# Designing a nanobody against a Waltera GGDEF domain

This site asks a binder to handle several kinds of chemistry at once. A loop of the target sets polar side chains beside isoleucines, prolines and valines, a strand offers backbone hydrogen bonds, and a helix places a methionine among lysines. The target is a GGDEF domain-containing protein from Waltera sp., and the binder is a 120-residue nanobody. Every structure and effect described here comes from computational prediction, not measurement.

Target sequence: MKNEKDFEGYVIVTFDLNNLKQCNDQYGHRAGDEYIINAAHIIEDNFERYGKCYRIGGDEFCCIIPKGRYFKIERVMHKIDQDVEILNHKNIIPVPVGIAYGYAVFTADDTDPEKVRERADEDMYRNKKAMKQS

Starting nanobody: EVQLAESGGGLVEPGGSLRLSCAASGRTISSVYMGWGRQAPGKQRELVATILLNGGTYYVDSVKGRFTISRDNAKNTVYLQMNSLKPEDTAVYYCNAQWTAGYGIVDQSWGQGTQVTVSS

In silico complex, binder last:
């Protein structure tokens, strides 16, 4: 039987690729594929030393970071933001590329890893809404 | 925040040309994604040409080779040169500015539009 407390201190990071639907709808799936490939490389290059990253949907990615890895997510996301800016200055992707994220830390009270992933998704949703103030 | 004023529309015969202009204020156009959209009667507005932050350009297939987007950063103005016009190009043409507020979340502004009519 798997002991859920063995994951205490793990970090789950979720990512979403903004504007991908617009890219596909207005410029076709070839352009959307180029978006996905470039975004995946940016995520993987910045997180590979900390944990494993997975594509979990058309526009969603997830990274799992084991306990005991020192990192500051704000620093990693700053680097990702810089890489996204470089990508946006290339003549490759016809829409603004954006990589949104949220994260959650597995606690002693967590018994279901899926609920931790859901907390990471909720954090991402809040971050998106905070950036889009009217 | 960004204000856009289009000009240059009109009535033109098939095969003719028009040059649309869009004067921008509030932001420098080199710091935003500029583009042109169009809305034909009874249809949704669609982007047809975009100029990227680095100056690169992108077009939808229906206008490739006929339309050219360009910009003059000193005048804060974007242009759409439309050649070989067809009746199906008839639409109100709108200037568009898009910029990100982080995570690629897009803020945008549209102009008031300028009518282009291609008819014999």
């Amino acid at each position: 039987m798997k002991n859920e407390k063995d994951f205490e201190g793990y970090v789950i990071v979720t990512f979403d690729l903004n504007n991908l639907k617009q890219c596909n709808d207005q410029y076709g799936h070839r352009a959307g594929d180029e978006y996905i490939i470039n975004a995946a490389h940016i995520i993987e290059d910045n997180f590979e030393r900390y944990g494993k990253c997975y594509r979990i949907g058309g526009d969603e990615f997830c990274c799992i970071i084991p306990k005991g890895r020192y990192f500051k997510i704000e620093r990693v996301m700053h680097k990702i933001d810089q890489d996204v800016e470089i990508l946006n200055h290339k003549n490759i992707i016809p829409v603004p590329v954006g990589i949104a994220y949220g994260y959650a830390v597995f606690t002693a009270d967590d018994t279901d890893p899926e609920k931790v992933r859901e907390r990471a998704d909720e954090d991402m949703y809040r971050n998106k809404k905070a950036m889009k103030q009217s | 925040e960004v204000q856009l004023a289009e000009s240059g529309g009109g009535l033109v015969e098939p095969g003719g040309s028009l040059r649309l202009s869009c004067a921008a204020s509030g932001r420098t156009i080199s710091s935003v994604y500029m583009g042109w959209g169009r809305q034909a009667p009874g249809k949704q507005r669609e982007l047809v040409a975009t100029i990227l932050l680095n100056g690169g350009t992108y077009y939808v297939d229906s206008v490739k080779g006929r339309f050219t987007i360009s910009r003059d950063n000193a005048k804060n103005t974007v242009y759409l040169q439309m050649n070989s016009l067809k009746p199906e190009d008839t639409a109100v043409y709108y200037c568009n500015a898009q910029w990100t507020a982080g995570y690629g979340i897009v803020d945008q502004s549209w102009g008031q539009g300028t009518q282009v009519t291609v008819s014999s």

Numbering is sequential along each chain and follows no antibody scheme. Each mutant is built on and compared with the template, meaning the best design so far. Edits always refer to binder residues.

## CDR3 and the helix around target M131

The first mutant is T57N/A101F. T57, in CDR2, has no consistent contact with the target, and A101, in CDR3, only grazes target M131. Predicted binding is about equivalent to the template's. N57 finds no steady partner either, while F101 rests against M131. That added contact brings no evident benefit, and neither edit is kept.

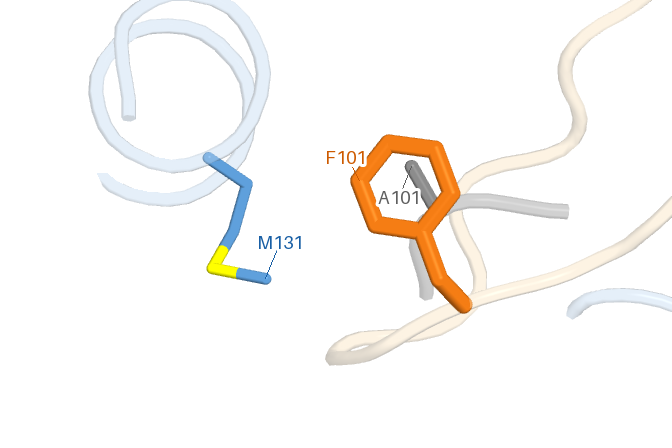
A101F beside target M131, with the old side chain in gray, the new one in orange and target residues in blue. Dashes in these pictures mark polar contacts in a single prediction; the discussion ignores those that don't recur across predictions.

In A101M/D107K, the alanine by target M131 changes along with D107, which lightly touches target K132. Bearing these substitutions, the binder is predicted to bind with essentially unchanged strength. M101 brushes target M131 and S134, and K107 stays at the edge of K132. Reversing the charge has little apparent effect, which suggests that the aspartate forms no important ion pair. The template stays.

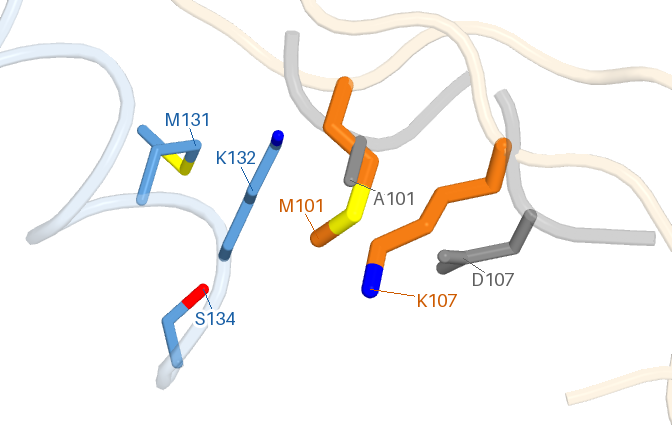
A101M and D107K with target M131, K132 and S134.

T100V/D107L replaces the same aspartate and a threonine that just reaches target P96. This mutant is predicted to engage the target far more strongly, and it becomes the template. V100 lies lightly against target N88 and V97, while L107 packs against M131 and K132. Binder Y103 and G104 gain backbone hydrogen bonds to the backbone of target Y101 and I99, respectively. Binder Y58 gains a bond to the backbone of target N91, and T50 loses its bond to target Y27. Leucine plausibly suits the methionine and the hydrocarbon stem of the lysine, and CDR3 may now sit better along the strand. The two edits share the credit.

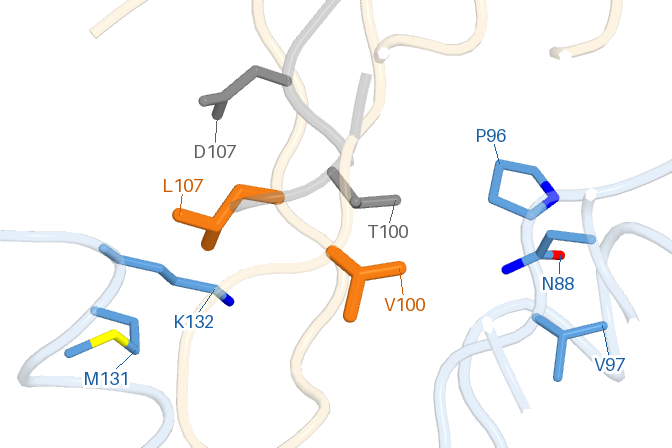
T100V and D107L with target N88, P96, V97, M131 and K132.

## CDR2 and the loop around target N91

Y58F removes the hydroxyl from a tyrosine that lies against target Y27 and P94 and hydrogen bonds to the backbone of N91. In the prediction it performs on par with the template. F58 gives up the bond, keeps both ring contacts and adds target I93. Either the hydroxyl matters little or the extra packing offsets its loss. Tyrosine is retained.

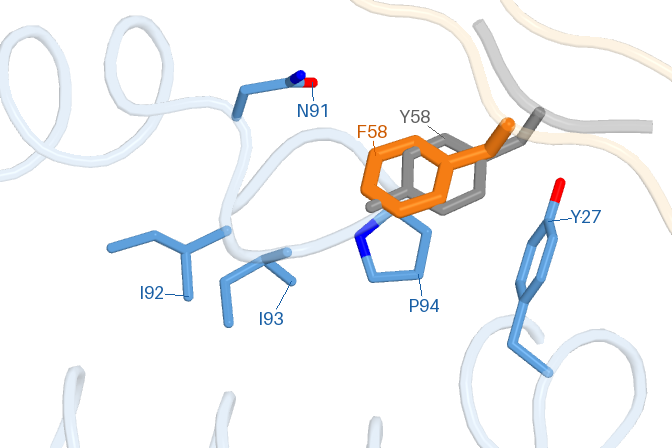
Y58F with target Y27, N91, I92, I93 and P94.

L52N puts an amide in place of a leucine that leans on target N91. Its computed binding is judged equivalent. N52 hydrogen bonds to N91, binder T50 bonds to the backbone of target P94, and framework V60 meets target Q26. The new bonds may only repay the cost of taking polar groups out of water. The edit is not adopted.

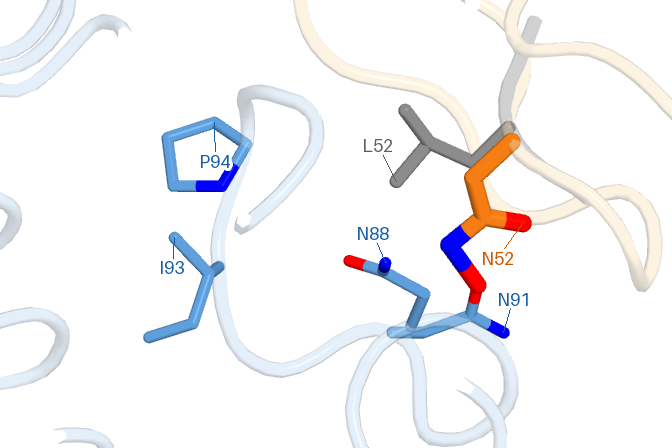
L52N with target N88, N91, I93 and P94.

L52A/N54G trims that leucine and also N54, which packs against target H89 and bonds to its backbone. The binder is now predicted to bind more strongly, and both edits enter the template. A52 hardly reaches target N91, but G54 bonds to it through the backbone. Binder Y33 gains bonds to the backbone of target I93 and V95, and L53 gains contact with target N88, although Q98 loses a bond to target N19. Smaller residues probably let CDR2 settle closer to the target loop, though this mutant cannot separate the two effects.

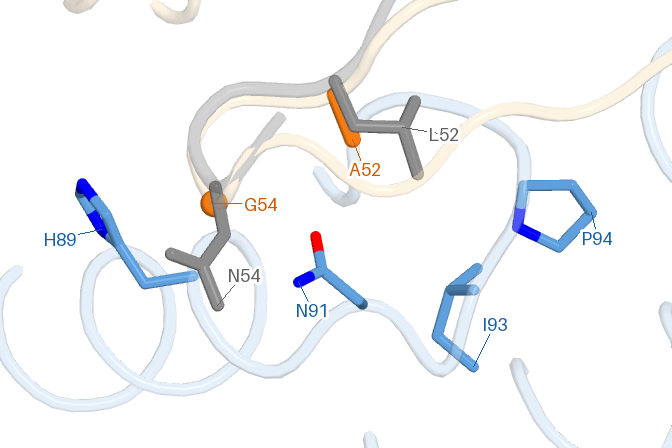
L52A and N54G with target H89, N91, I93 and P94.

## Glycines and their neighbors at the strand and loop

G102S/G104A adds side chains at two CDR3 glycines. G102 grazes target M131, and G104 pairs backbone to backbone with target I99. The mutant is predicted to engage the target far less strongly and is discarded. S102 packs against M131, while A104 presses on target G98 and I99 and makes a backbone bond to N18 instead. The pairing of binder Y103 with target Y101 disappears, as do the contacts of I105 with target N127 and V106 with target N18. Even a methyl group may push CDR3 off the strand, but the serine could also contribute.

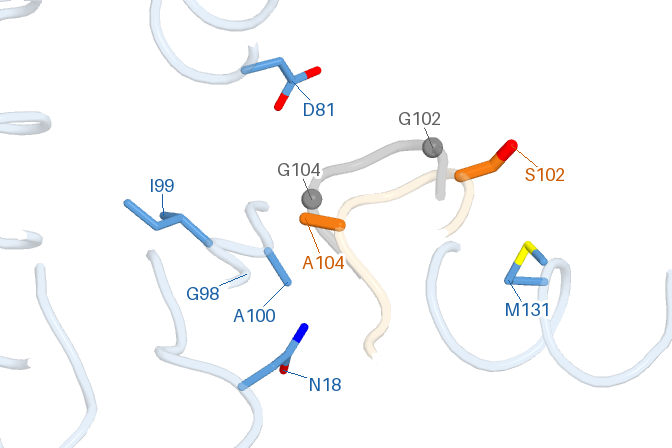
G102S and G104A with target N18, G98, I99, A100 and M131.

L53R/G54S alters a leucine resting on target N88 and H89 and the glycine bonded to N91. It is predicted to perform far worse than the template, which stands. R53 forms a salt bridge with target E85 in place of the leucine's packing, and S54 bonds to target N91 and the H89 backbone. Binder Y33 loses its bond to the backbone of target V95, and V106 leaves target P96. The new polar contacts apparently fail to make up for a disturbed fit along the loop.

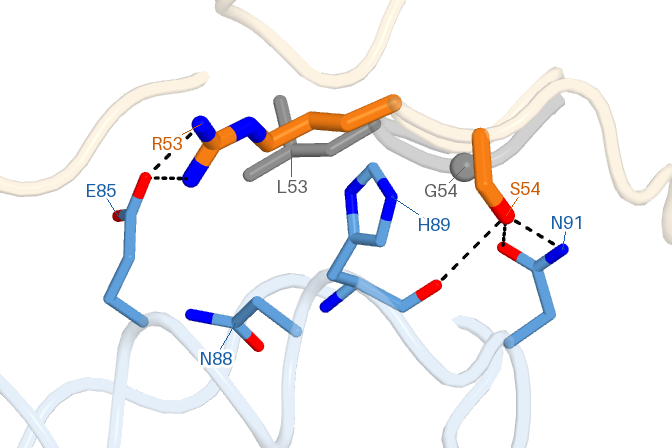
L53R and G54S with target E85, N88, H89 and N91.

Q98H/Y103R changes Q98, which sits on target P96, and Y103, which pairs with the backbone of target Y101 and packs against Y101, N127 and M131. Predicted binding is judged far worse, so neither edit is kept. H98 still covers P96. R103 contacts Y101 and N127 and hydrogen bonds to the former, but loses M131 and the backbone pairing. A flat aromatic ring probably fits between strand and helix better than a flexible cation does, although H98 may share the blame.

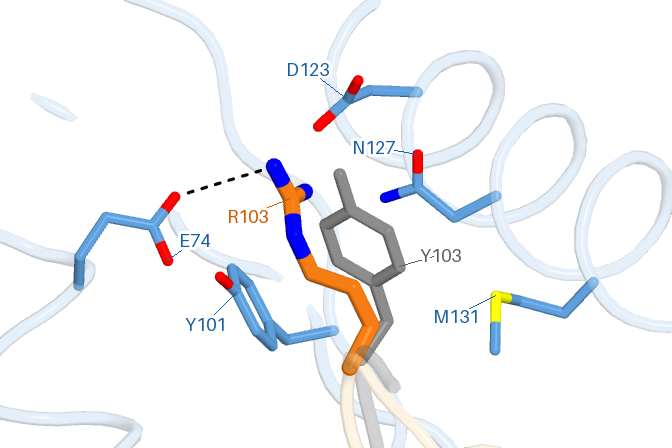
Y103R with target E74, Y101, D123, N127 and M131.

## The helix face from target N127 to K132

I105T/L107M replaces I105, which lies across target N127, K128 and M131, and L107, which covers M131 and K132. With these edits the binder is expected to bind less strongly, and the template is unchanged. Both new residues contact M131 and K132, but position 105 no longer reaches N127 or K128. Binder Y103 and G104 lose their strand pairing, and V106 loses its bond to target N18. The smaller, more polar threonine may brace CDR3 less well, though its effect is not isolated.

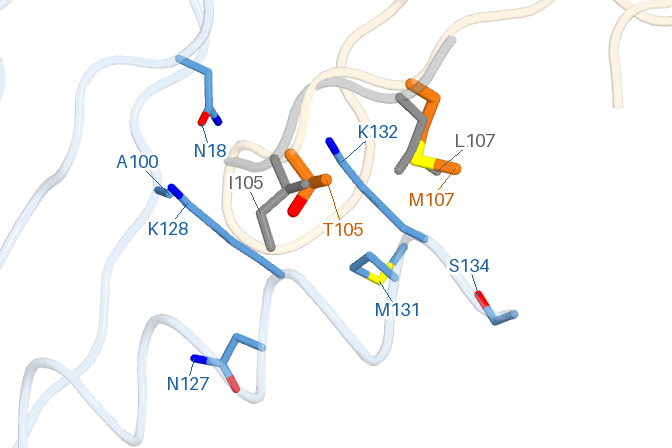
I105T and L107M with target N127, K128, M131 and K132.

## CDR2 beside target H89

G54L alone replaces the glycine whose backbone bonds to target N91. This mutant is predicted to engage the target far less strongly and is dropped. L54 packs against target H89, but neither it nor binder G56 retains a bond to N91. Binder Y33 also loses its bonds to the backbone of target I93 and V95. Together with the asparagine and serine versions, this suggests that a side chain here meets H89 and keeps the binder from its closest fit.

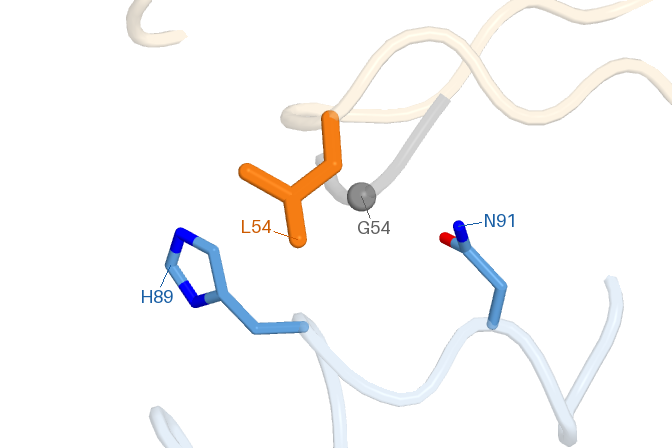
G54L with target H89 and N91.

L53M exchanges the leucine on target N88 and H89 for an unbranched nonpolar residue. It performs better in the prediction and becomes the template. M53 keeps both partners, while binder G55 gains a backbone bond to target N91 and Y33 gains contact with target P94. The more flexible methionine likely preserves the packing while letting neighboring residues seat more snugly.

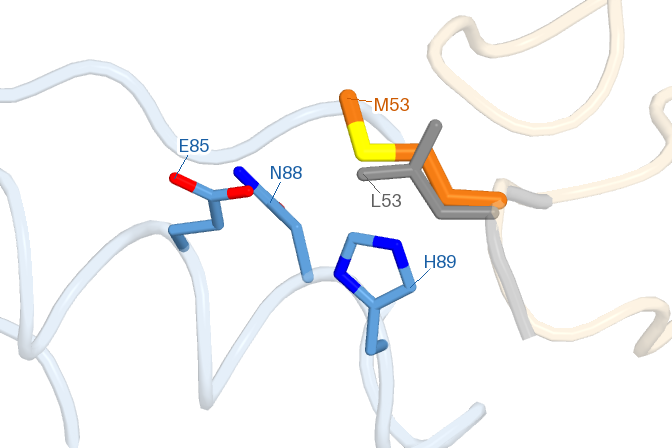
L53M with target E85, N88 and H89.

## CDR3 along the strand and helix

Y59E/G104N changes Y59, at the fringe of target Y27, and G104, now paired with the backbone of target I99 and A100. Its computed binding is far worse, and it is set aside. The model cannot place this mutant reliably, so no new contacts can be described. As with alanine, a side chain at 104 may crowd the strand, but E59 cannot be ruled out.

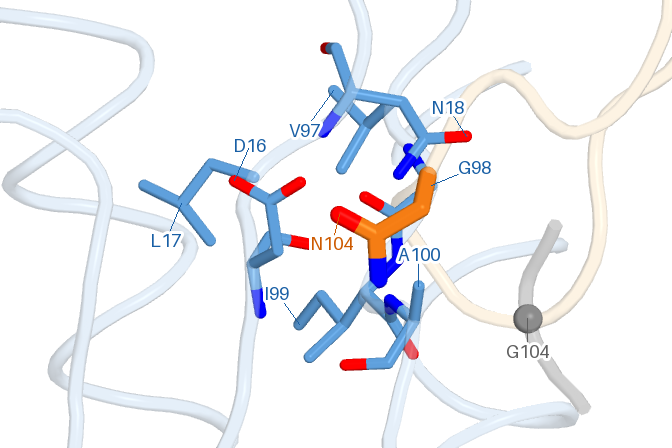
G104N overlaid on the template's pose, with target N18, V97, G98, I99 and A100.

V100Q/L107E introduces polar residues where V100 skims target N88 and V97 and L107 covers M131 and K132. The binder is predicted to bind far less strongly, and the template stays. Q100 contacts target V84, while E107 only brushes M131 and forms no salt bridge with K132. The backbone bonds from binder Y103 to target Y101 and from G104 to target A100 are lost. This mirrors T100V/D107L and suggests that at least one of these positions needs a nonpolar side chain.

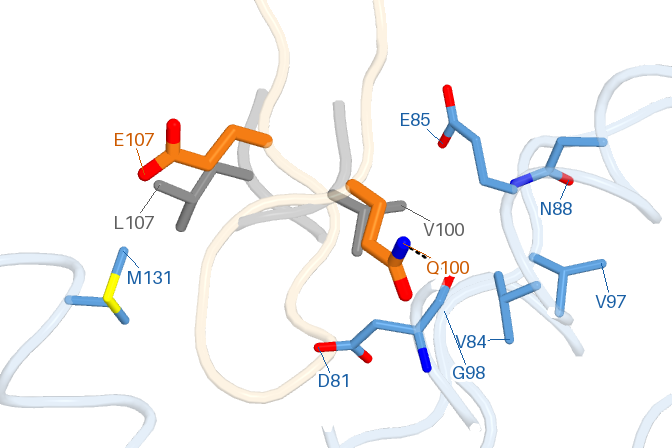
V100Q and L107E with target V84, N88, V97 and M131.

## Aromatic residues along the target loop

Y33H/G55K edits CDR1 and CDR2 together. Y33 packs against target N88, P94, V95 and P96 and hydrogen bonds to N88 and the backbone of I93 and V95, while G55 bonds to N91. The mutant is predicted to engage the target far less strongly and is not kept. H33 touches only N88 and P96, and K55 barely reaches N91. Histidine seems too short to reproduce the tyrosine's bonds, and losing the glycine may add to the cost.

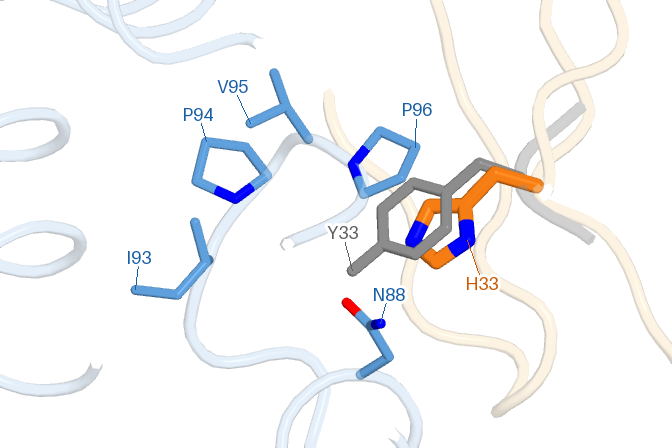
Y33H with target N88, I93, P94, V95 and P96.

Y58M/Y59R replaces adjacent tyrosines. Y58 lies against target Y27, I93 and P94 and bonds to the N91 backbone, whereas Y59 only grazes Y27. Predicted performance is far worse, leaving the template in place. M58 keeps Y27 and P94 but loses I93 and the bond, and R59 remains peripheral. Since phenylalanine was tolerated at 58 on an earlier template, losing the ring is a plausible cause, although R59 is not tested separately.

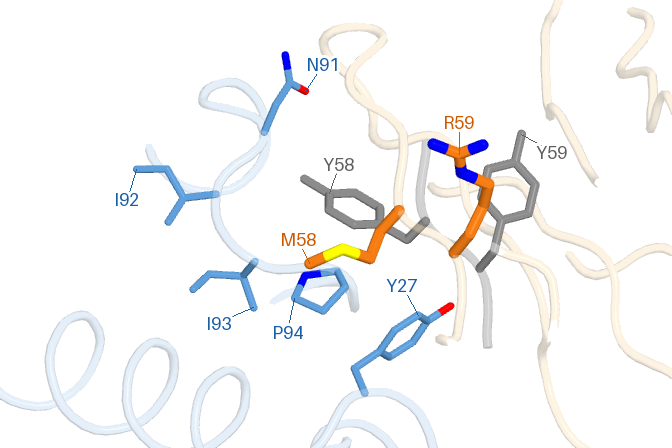
Y58M and Y59R with target Y27, N91, I93 and P94.

Y33R/I105M replaces the tyrosine spanning target N88 and I93 to P96, along with the isoleucine on N127, K128 and M131. Predicted binding is judged far worse, and both edits are discarded. No dependable pose emerges, so contacts cannot explain the result. Changing two well-connected residues together may leave too little to hold the binder in position.

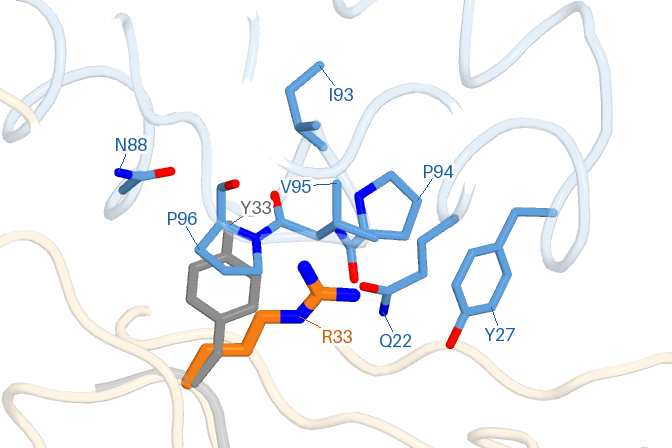
Y33R overlaid on the template's pose, with target N88, I93, P94, V95 and P96.

## What the target wants from a binder

The best design carries L52A/L53M/N54G/T100V/D107L. It is predicted to bind far better than the starting nanobody, with a confidently modelled interface.

Final nanobody: EVQLAESGGGLVEPGGSLRLSCAASGRTISSVYMGWGRQAPGKQRELVATIAMGGGTYYVDSVKGRFTISRDNAKNTVYLQMNSLKPEDTAVYYCNAQWVAGYGIVLQSWGQGTQVTVSS

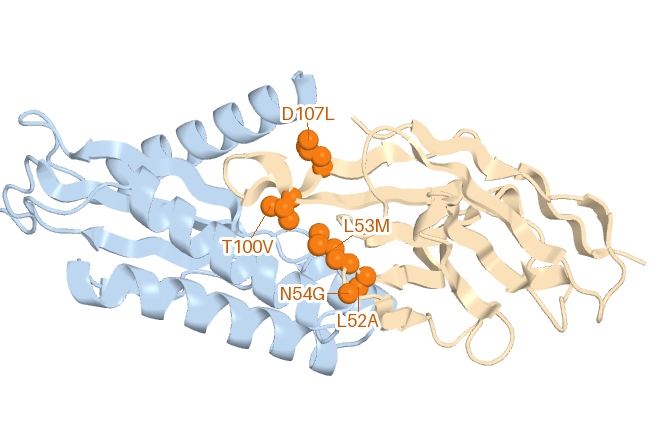
The final complex, with the target in pale blue, the binder in pale orange and side chains that differ from the start as orange spheres.

Along the target loop, the predictions favor tyrosine at binder position 33, for both packing and hydrogen bonds, and an aromatic ring at 58 against target Y27, I93 and P94. They favor a compact CDR2, with alanine at 52, methionine at 53 against target N88 and H89, and glycines at 54 to 56 whose backbone bonds to target N91.

In CDR3, they favor Y103 and G104 pairing with the target strand from I99 to Y101, valine at 100, and nonpolar I105 and L107 on the helix around target M131. Binder Q98 and V106 link target P96 to N19 and N18, respectively. Changes at 57 and 101 show no clear benefit.

The predictions argue against a side chain at 54, the one loss traced to a single edit. Paired edits also warn against side chains at 104, removing the rings at 33, 58 or 103, and polar or charged replacements at 53, 100, 105 and 107. Overall, they favor nonpolar packing that lets the two backbones meet over extra side-chain contacts that disturb that fit.